# A nanobody against a Marchantia glutaredoxin domain

The starting design was a 114-residue nanobody (VHH), modelled against a glutaredoxin domain-containing protein from Marchantia polymorpha. All structures and effects on binding were computed, and none was measured.

Target: MICSKNSENAVVVYSKSWCPYCGRVKSLFRELGVEFLLIELDNLVEEQEVQEALRRLTRQSTVPNIFIGGKHIGGCDDTMDLHRRGQLMPLLTAAGAKISKS

Starting design: QVQLVETGGGLVQPGGSLRLSCTASGFSLSNEIVTWYRQAPGKQRELVAVIMPNPGRTNYTDSVRGRFTISRDNTKNMVYLQMNSLKPEDTAVYYCNVILLNSWGQGTQVTVSS

Predicted structure:
């Protein structure tokens, strides 16, 4: 599941619907107009299995857990740091991310 | 300590070619997203090309698409930018960058002039 999602989508956000840091990342991507796959772990029957798989794959046990172009980026702080440095949008473009118009 | 060094810049005629090299020390480029940027005098630094680590997808800014090729040689821990059909507007300092480490080289000057 997670390997295919990470490889098939330019941006994947593993999230929990109650998490404020996840909310920050979702808001940032929406503000930038970036399409992303959202996986709300707390809405999954297999939540624990997916969390363990993510921990094994990335060594990160927390949400948000973010992949861009199949590459593990990290969490909220990592994403915000890329944005502050002006490097988030170039990374998204490199990964082939689509900018949605609503 | 991570370091990136660009080489291969120089003076070239319009229509000419150059190959830039980016060499990493202190870490491996094989799993890193590597980009080339350029900055002309008085302008903001702009993206030129990017290479993903696996499966090695590339992308380019429109002004260089079809003329420039980014590539990776993991055995030498290097990333290259092959620049063909160079134009005066390609004149800039070219930088390689590892985005996730926020690591930049010192830059190499490319001048395209008749």
């Amino acid at each position: 599941m997670i390997c295919s999602k990470n490889s098939e989508n330019a941006v994947v956000v593993y999230s929990k619907s109650w998490c404020p840091y996840c909310g920050r990342v979702k808001s940032l991507f929406r503000e930038l107009g970036v399409e992303f796959l959202l996986i709300e772990l707390d809405n999954l029957v297999e939540e624990q299995e997916v969390q363990e798989a993510l921990r094994r794959l990335t060594r990160q046990s927390t949400v948000p857990n973010i992949f861009i172009g199949g590459k593990h980026i990290g969490g909220c702080d990592d994403t915000m740091d890329l944005h502050r440095r002006g490097q988030l949008m170039p990374l998204l473009t490199a990964a082939g991310a689509k900018i949605s118009k609503s | 300590q991570v370091q990136l060094v660009e080489t291969g810049g120089g003076l070239v005629q319009p229509g000419g070619s150059l190959r830039l090299s980016c060499t990493a020390s202190g870490f491996s480029l094989s799993n890193e997203i590597v980009t080339w940027y350029r900055q002309a005098p008085g302008k903001q630094r702009e993206l030129v090309a990017v290479i993903m680590p696996n499966p090695g997808r590339t992308n380019y800014t429109d002004s260089v698409r079809g003329r420039f090729t980014i590539s990776r040689d993991n055995t030498k821990n290097m990333v290259y930018l092959q620049m063909n059909s160079l134009k005066p507007e390609d004149t800039a300092v070219y930088y390689c960058n590892v985005i996730l480490l926020n690591s930049w080289g010192q830059g190499t000057q490319v001048t395209v002039s008749s």

Residues are numbered sequentially along each chain, without an antibody scheme. The binder's CDR1 lay against target K71 and L91, and its CDR2 covered loop residue G69 and helical A94 and A95. CDR3 spanned strand residues K71 and I73 and helical L82, R85 and Q87. Each variant was made from, and compared with, the best design so far, called the working design.

## 1. N102I

The binder carrying N102I was predicted to underperform the working design. Its CDR3 asparagine had rested against target R85, but with isoleucine it could not be placed reliably. A branched hydrocarbon may be a poor neighbour for that charged side chain.

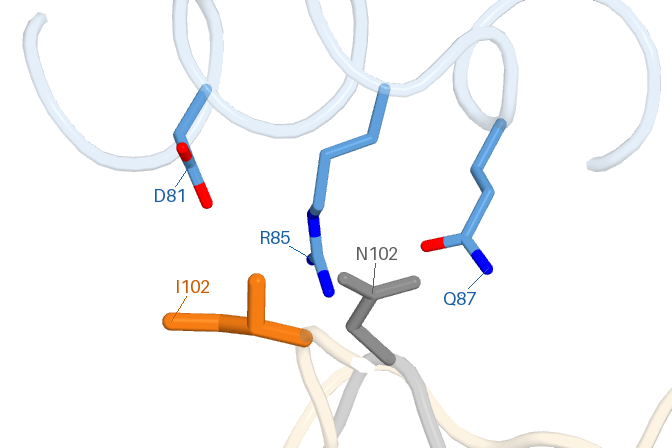
N102I near target D81, R85 and Q87, with the old side chain gray, the new one orange and target residues blue. Throughout, dashed lines are the polar contacts of just the one model drawn; some don't hold up in repeat predictions, and the text doesn't count them.

## 2. L100Q

Variant L100Q had lower predicted affinity than the working design. The CDR3 leucine had nestled against target K71, I73 and L82, while the glutamine variant's position was uncertain. A polar amide probably suited this largely hydrophobic patch poorly.

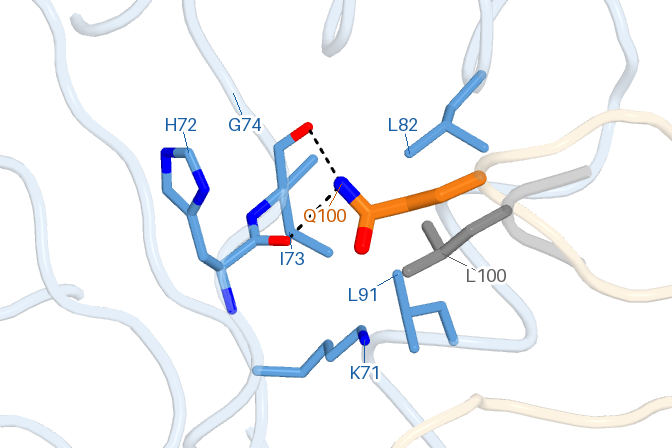
L100Q near target K71, I73, L82 and L91.

## 3. L100F

L100F gave a looser predicted binder, with no dependable binding geometry. Phenylalanine kept the hydrophobic character but added a broad, rigid ring, so the patch at target K71, I73 and L82 appeared to select for shape as well.

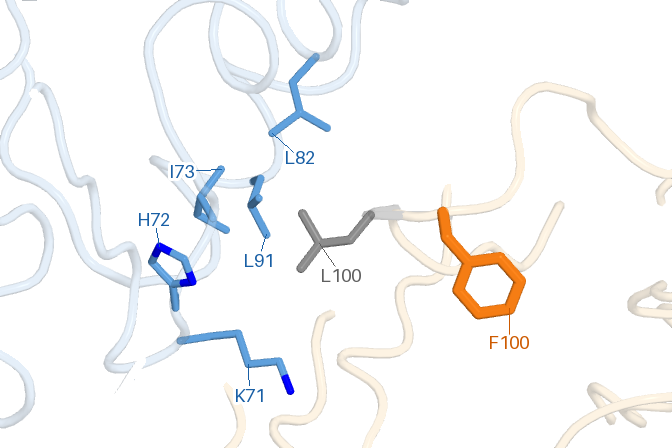
L100F near target K71, I73 and L82.

## 4. N97Y

Adding N97Y was expected to make little difference to binding. The CDR3 asparagine had hydrogen-bonded to target Q87, and tyrosine leaned against that residue instead. The added surface may have offset the lost bond. N97 was kept.

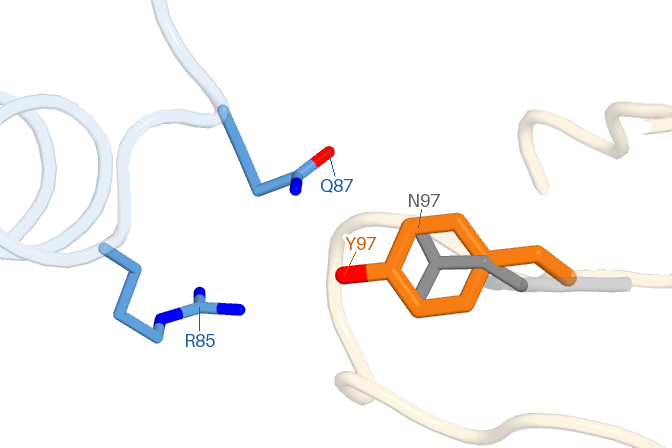
N97Y near target R85 and Q87.

## 5. E32N

Computationally, the binder carrying E32N bound less favorably than the working design, and its placement was unreliable. The CDR1 glutamate had only grazed target K71, so direct contact explained little. Its negative charge may have attracted the lysine from a distance.

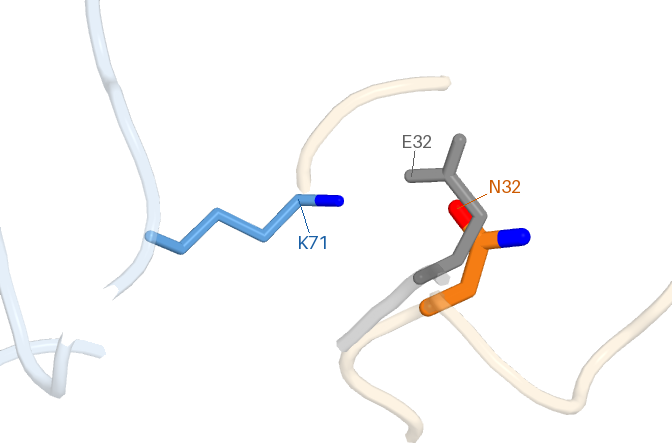
E32N near target K71.

## 6. N31D

With N31D, the binder was predicted to bind about equally well. Both residues at this CDR1 position made a backbone hydrogen bond to target K71, which probably explained why the side chain mattered little. N31 stayed.

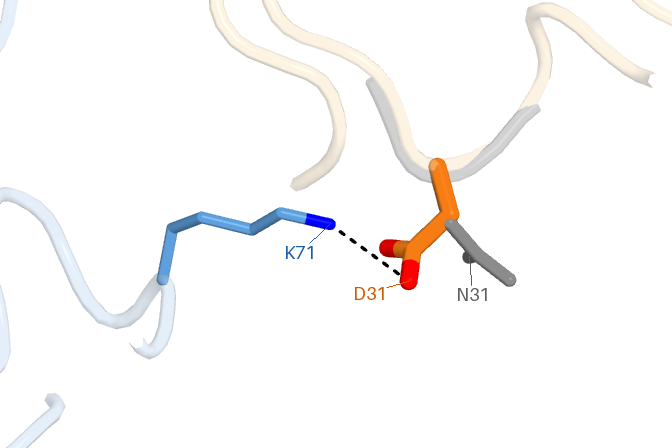
N31D near target K71.

## 7. L100G

The L100G binder fell short of the working design in predicted binding and could not be positioned with confidence. Glycine left no side chain to cover target K71, I73 and L82, and may also have loosened CDR3.

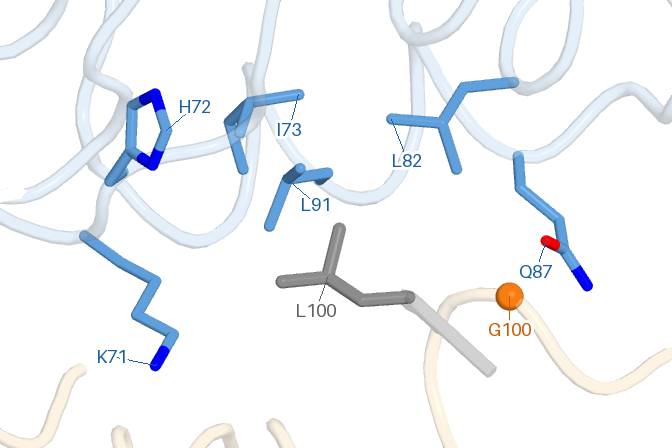
L100G near target K71, I73, L82 and Q87.

## 8. N102E

For N102E, computed affinity was lower. Glutamate could in principle pair with target R85, which the asparagine had touched, but no trustworthy complex emerged. As with isoleucine, the replacement may have lacked the right geometry for this spot.

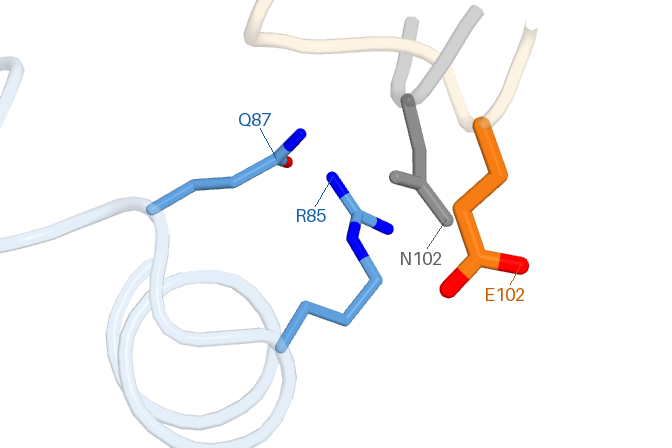
N102E near target R85 and Q87.

## 9. I99V

I99V produced a much tighter predicted binder and became the working design. Like isoleucine, the CDR3 valine sat against target Q87, but it added a backbone hydrogen bond to R85. Binder N102 also gained a hydrogen bond to R85, while M52 lost contact with target A95. Removing one carbon may have let CDR3 settle closer to the helix.

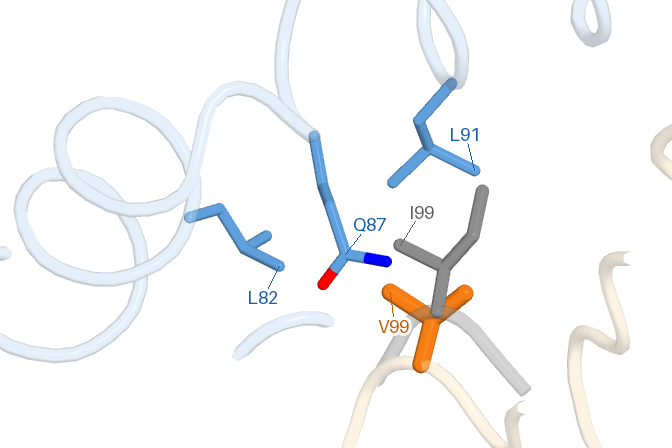
I99V near target L82, Q87 and L91.

## 10. N59G

Introducing N59G was expected to weaken binding. The CDR2 asparagine had lain against target A94, which glycine scarcely reached. The hydrogen bond from binder N102 to target R85 also disappeared, suggesting that support under CDR2 helped position the far side of the interface.

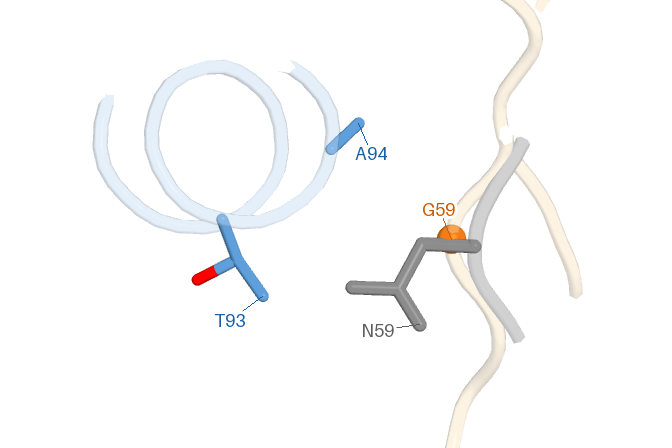
N59G near target T93 and A94.

## 11. N102S

In the calculations, the N102S binder compared very unfavorably with the working design, and its position was in doubt. Asparagine now both touched and hydrogen-bonded to target R85. Serine is polar but shorter, so together with the isoleucine and glutamate results this suggested a need for the amide's particular reach and bonding pattern.

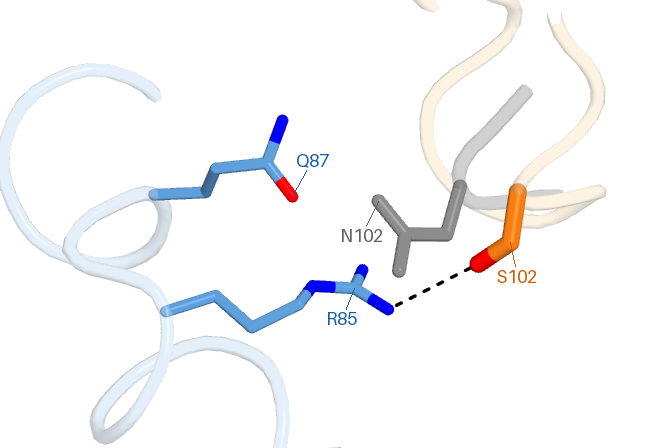
N102S near target R85 and Q87.

## 12. L100R

With L100R in place, the binder was predicted to bind far worse, and no reliable arrangement was found. Arginine presumably disrupted leucine's fit against target I73 and L82 while bringing a positive charge close to K71.

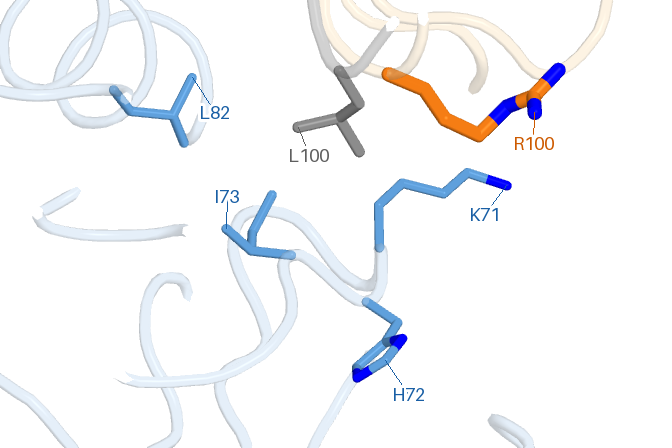
L100R near target K71, H72, I73 and L82.

## 13. L100E

The binder carrying L100E trailed the working design by a wide predicted margin, again without a dependable placement. Although glutamate complements the charge of target K71, it would put a carboxylate beside I73 and L82. Every replacement tried here pointed to a need for a hydrophobic side chain of leucine's shape.

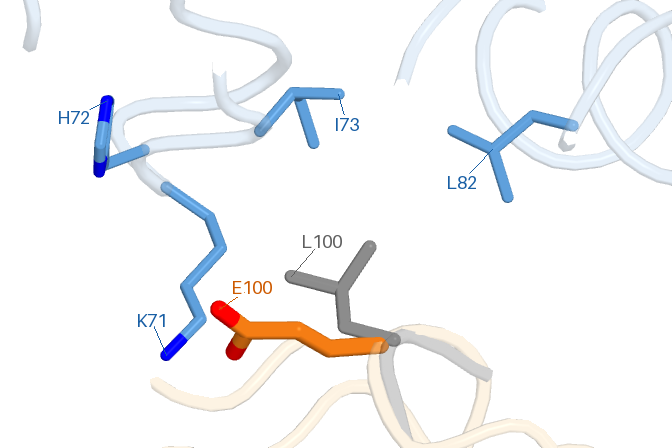
L100E laid onto the earlier design's pose, near target K71, I73 and L82.

## 14. R57L

Variant R57L had much higher predicted affinity and became the working design, retaining I99V. The CDR2 arginine had touched target A95 and hydrogen-bonded to the backbone of A94 and A95. Leucine gave up those bonds and fitted against G69 and A95.

Binder M52 shifted from target G69 and L91 to I68, while binder N59 reached T93 and V99 reached L91. A compact nonpolar side chain probably suited this glycine and alanine surface and allowed closer seating.

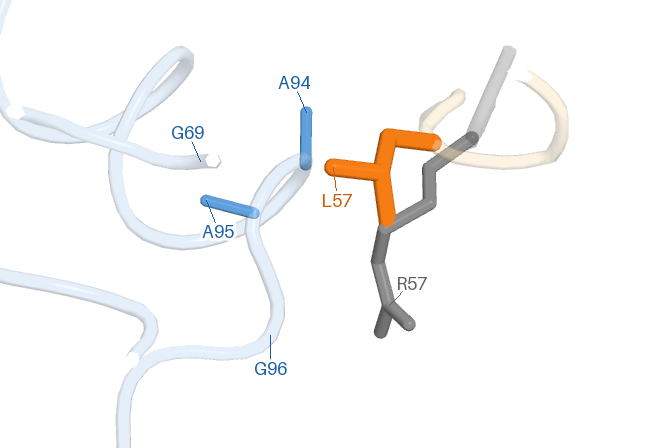
R57L near target G69, A94 and A95.

## 15. L57F

L57F yielded a weaker binder in the modelling. Phenylalanine kept leucine's contact with target A95 but lost G69. Binder M52 also parted from target I68, and N59 from T93. The ring, like the long arginine, may have been too large for a close fit.

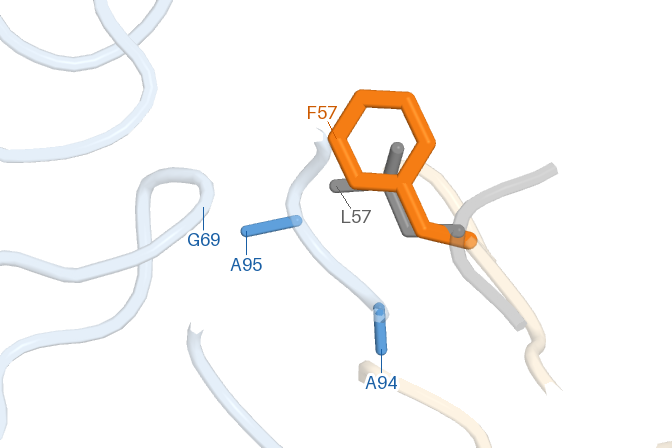
L57F near target G69, A94 and A95.

## 16. T58S

Adding T58S was expected to leave binding essentially unchanged. Threonine and serine at this CDR2 position both just brushed target A94. Binder N59 lost contact with target T93 at no evident cost, and the replacement was not kept.

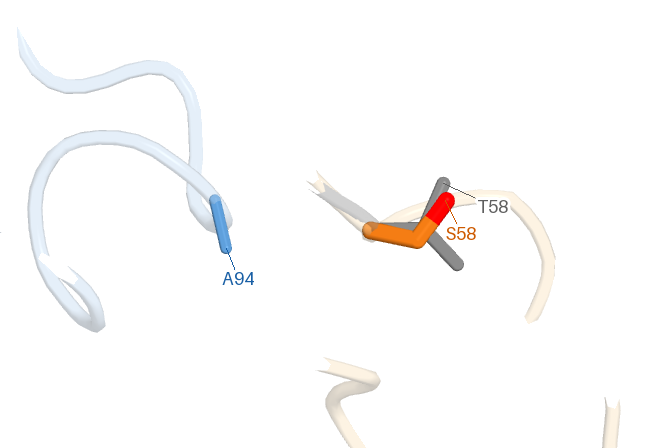
T58S near target A94.

## 17. T58Y

Computationally, the T58Y binder bound more favorably, and it became the working design alongside the earlier R57L and I99V. Tyrosine, like threonine, made only glancing contact with target A94. The contacts did not explain the gain, although an effect on CDR2 conformation was possible.

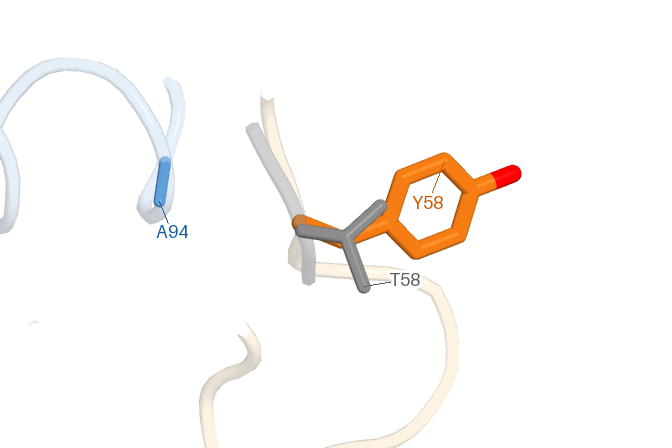
T58Y near target A94.

## 18. P53S

With P53S, the binder was predicted to bind about as well as before. The CDR2 proline had pressed against target K71, whereas serine hardly met it. Binder M52 regained contact with target L91, perhaps compensating. P53 was retained.

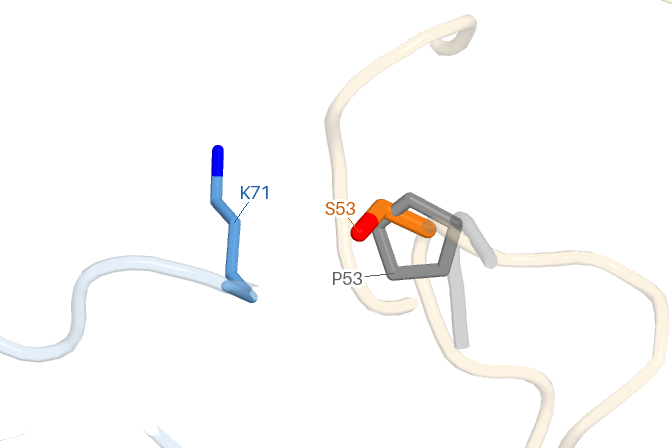
P53S near target K71.

## The final design

The best design carried R57L/T58Y/I99V. It was predicted to bind far better than the start, with a confidently modelled interface. Beyond the contacts already described, binder N54 hydrogen-bonded to the backbone of target G69. In the framework, Y37 hydrogen-bonded to target Q87 and L47 rested on P90.

Final design: QVQLVETGGGLVQPGGSLRLSCTASGFSLSNEIVTWYRQAPGKQRELVAVIMPNPGLYNYTDSVRGRFTISRDNTKNMVYLQMNSLKPEDTAVYYCNVVLLNSWGQGTQVTVSS

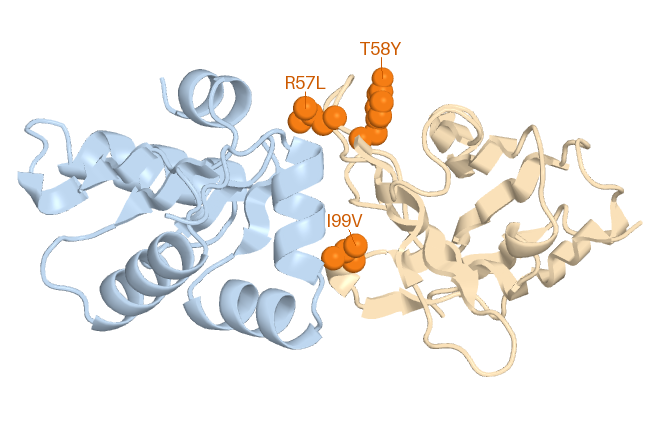
The final complex, with the target pale blue, the binder pale orange and side chains that differ from the start as orange spheres.

## What this target wants

In CDR3, the predictions favored leucine at binder position 100 for the target's K71, I73 and L82 patch, and asparagine at 102 for R85. Valine was preferred to isoleucine at 99, where the backbone also bonded to R85. In CDR2, they favored a medium-sized aliphatic residue at 57 against target G69 and A95, a side chain at 59 to meet A94, and, for unclear reasons, tyrosine at 58. Binder I33, V50 and M52 supplied further nonpolar contact but were not varied.

Positions 31, 53 and 97 each tolerated the one replacement tried. The predictions argued against polar, charged, aromatic or absent side chains at 100, isoleucine, glutamate or serine at 102, arginine or phenylalanine at 57, glycine at 59, and exchanging E32 for asparagine.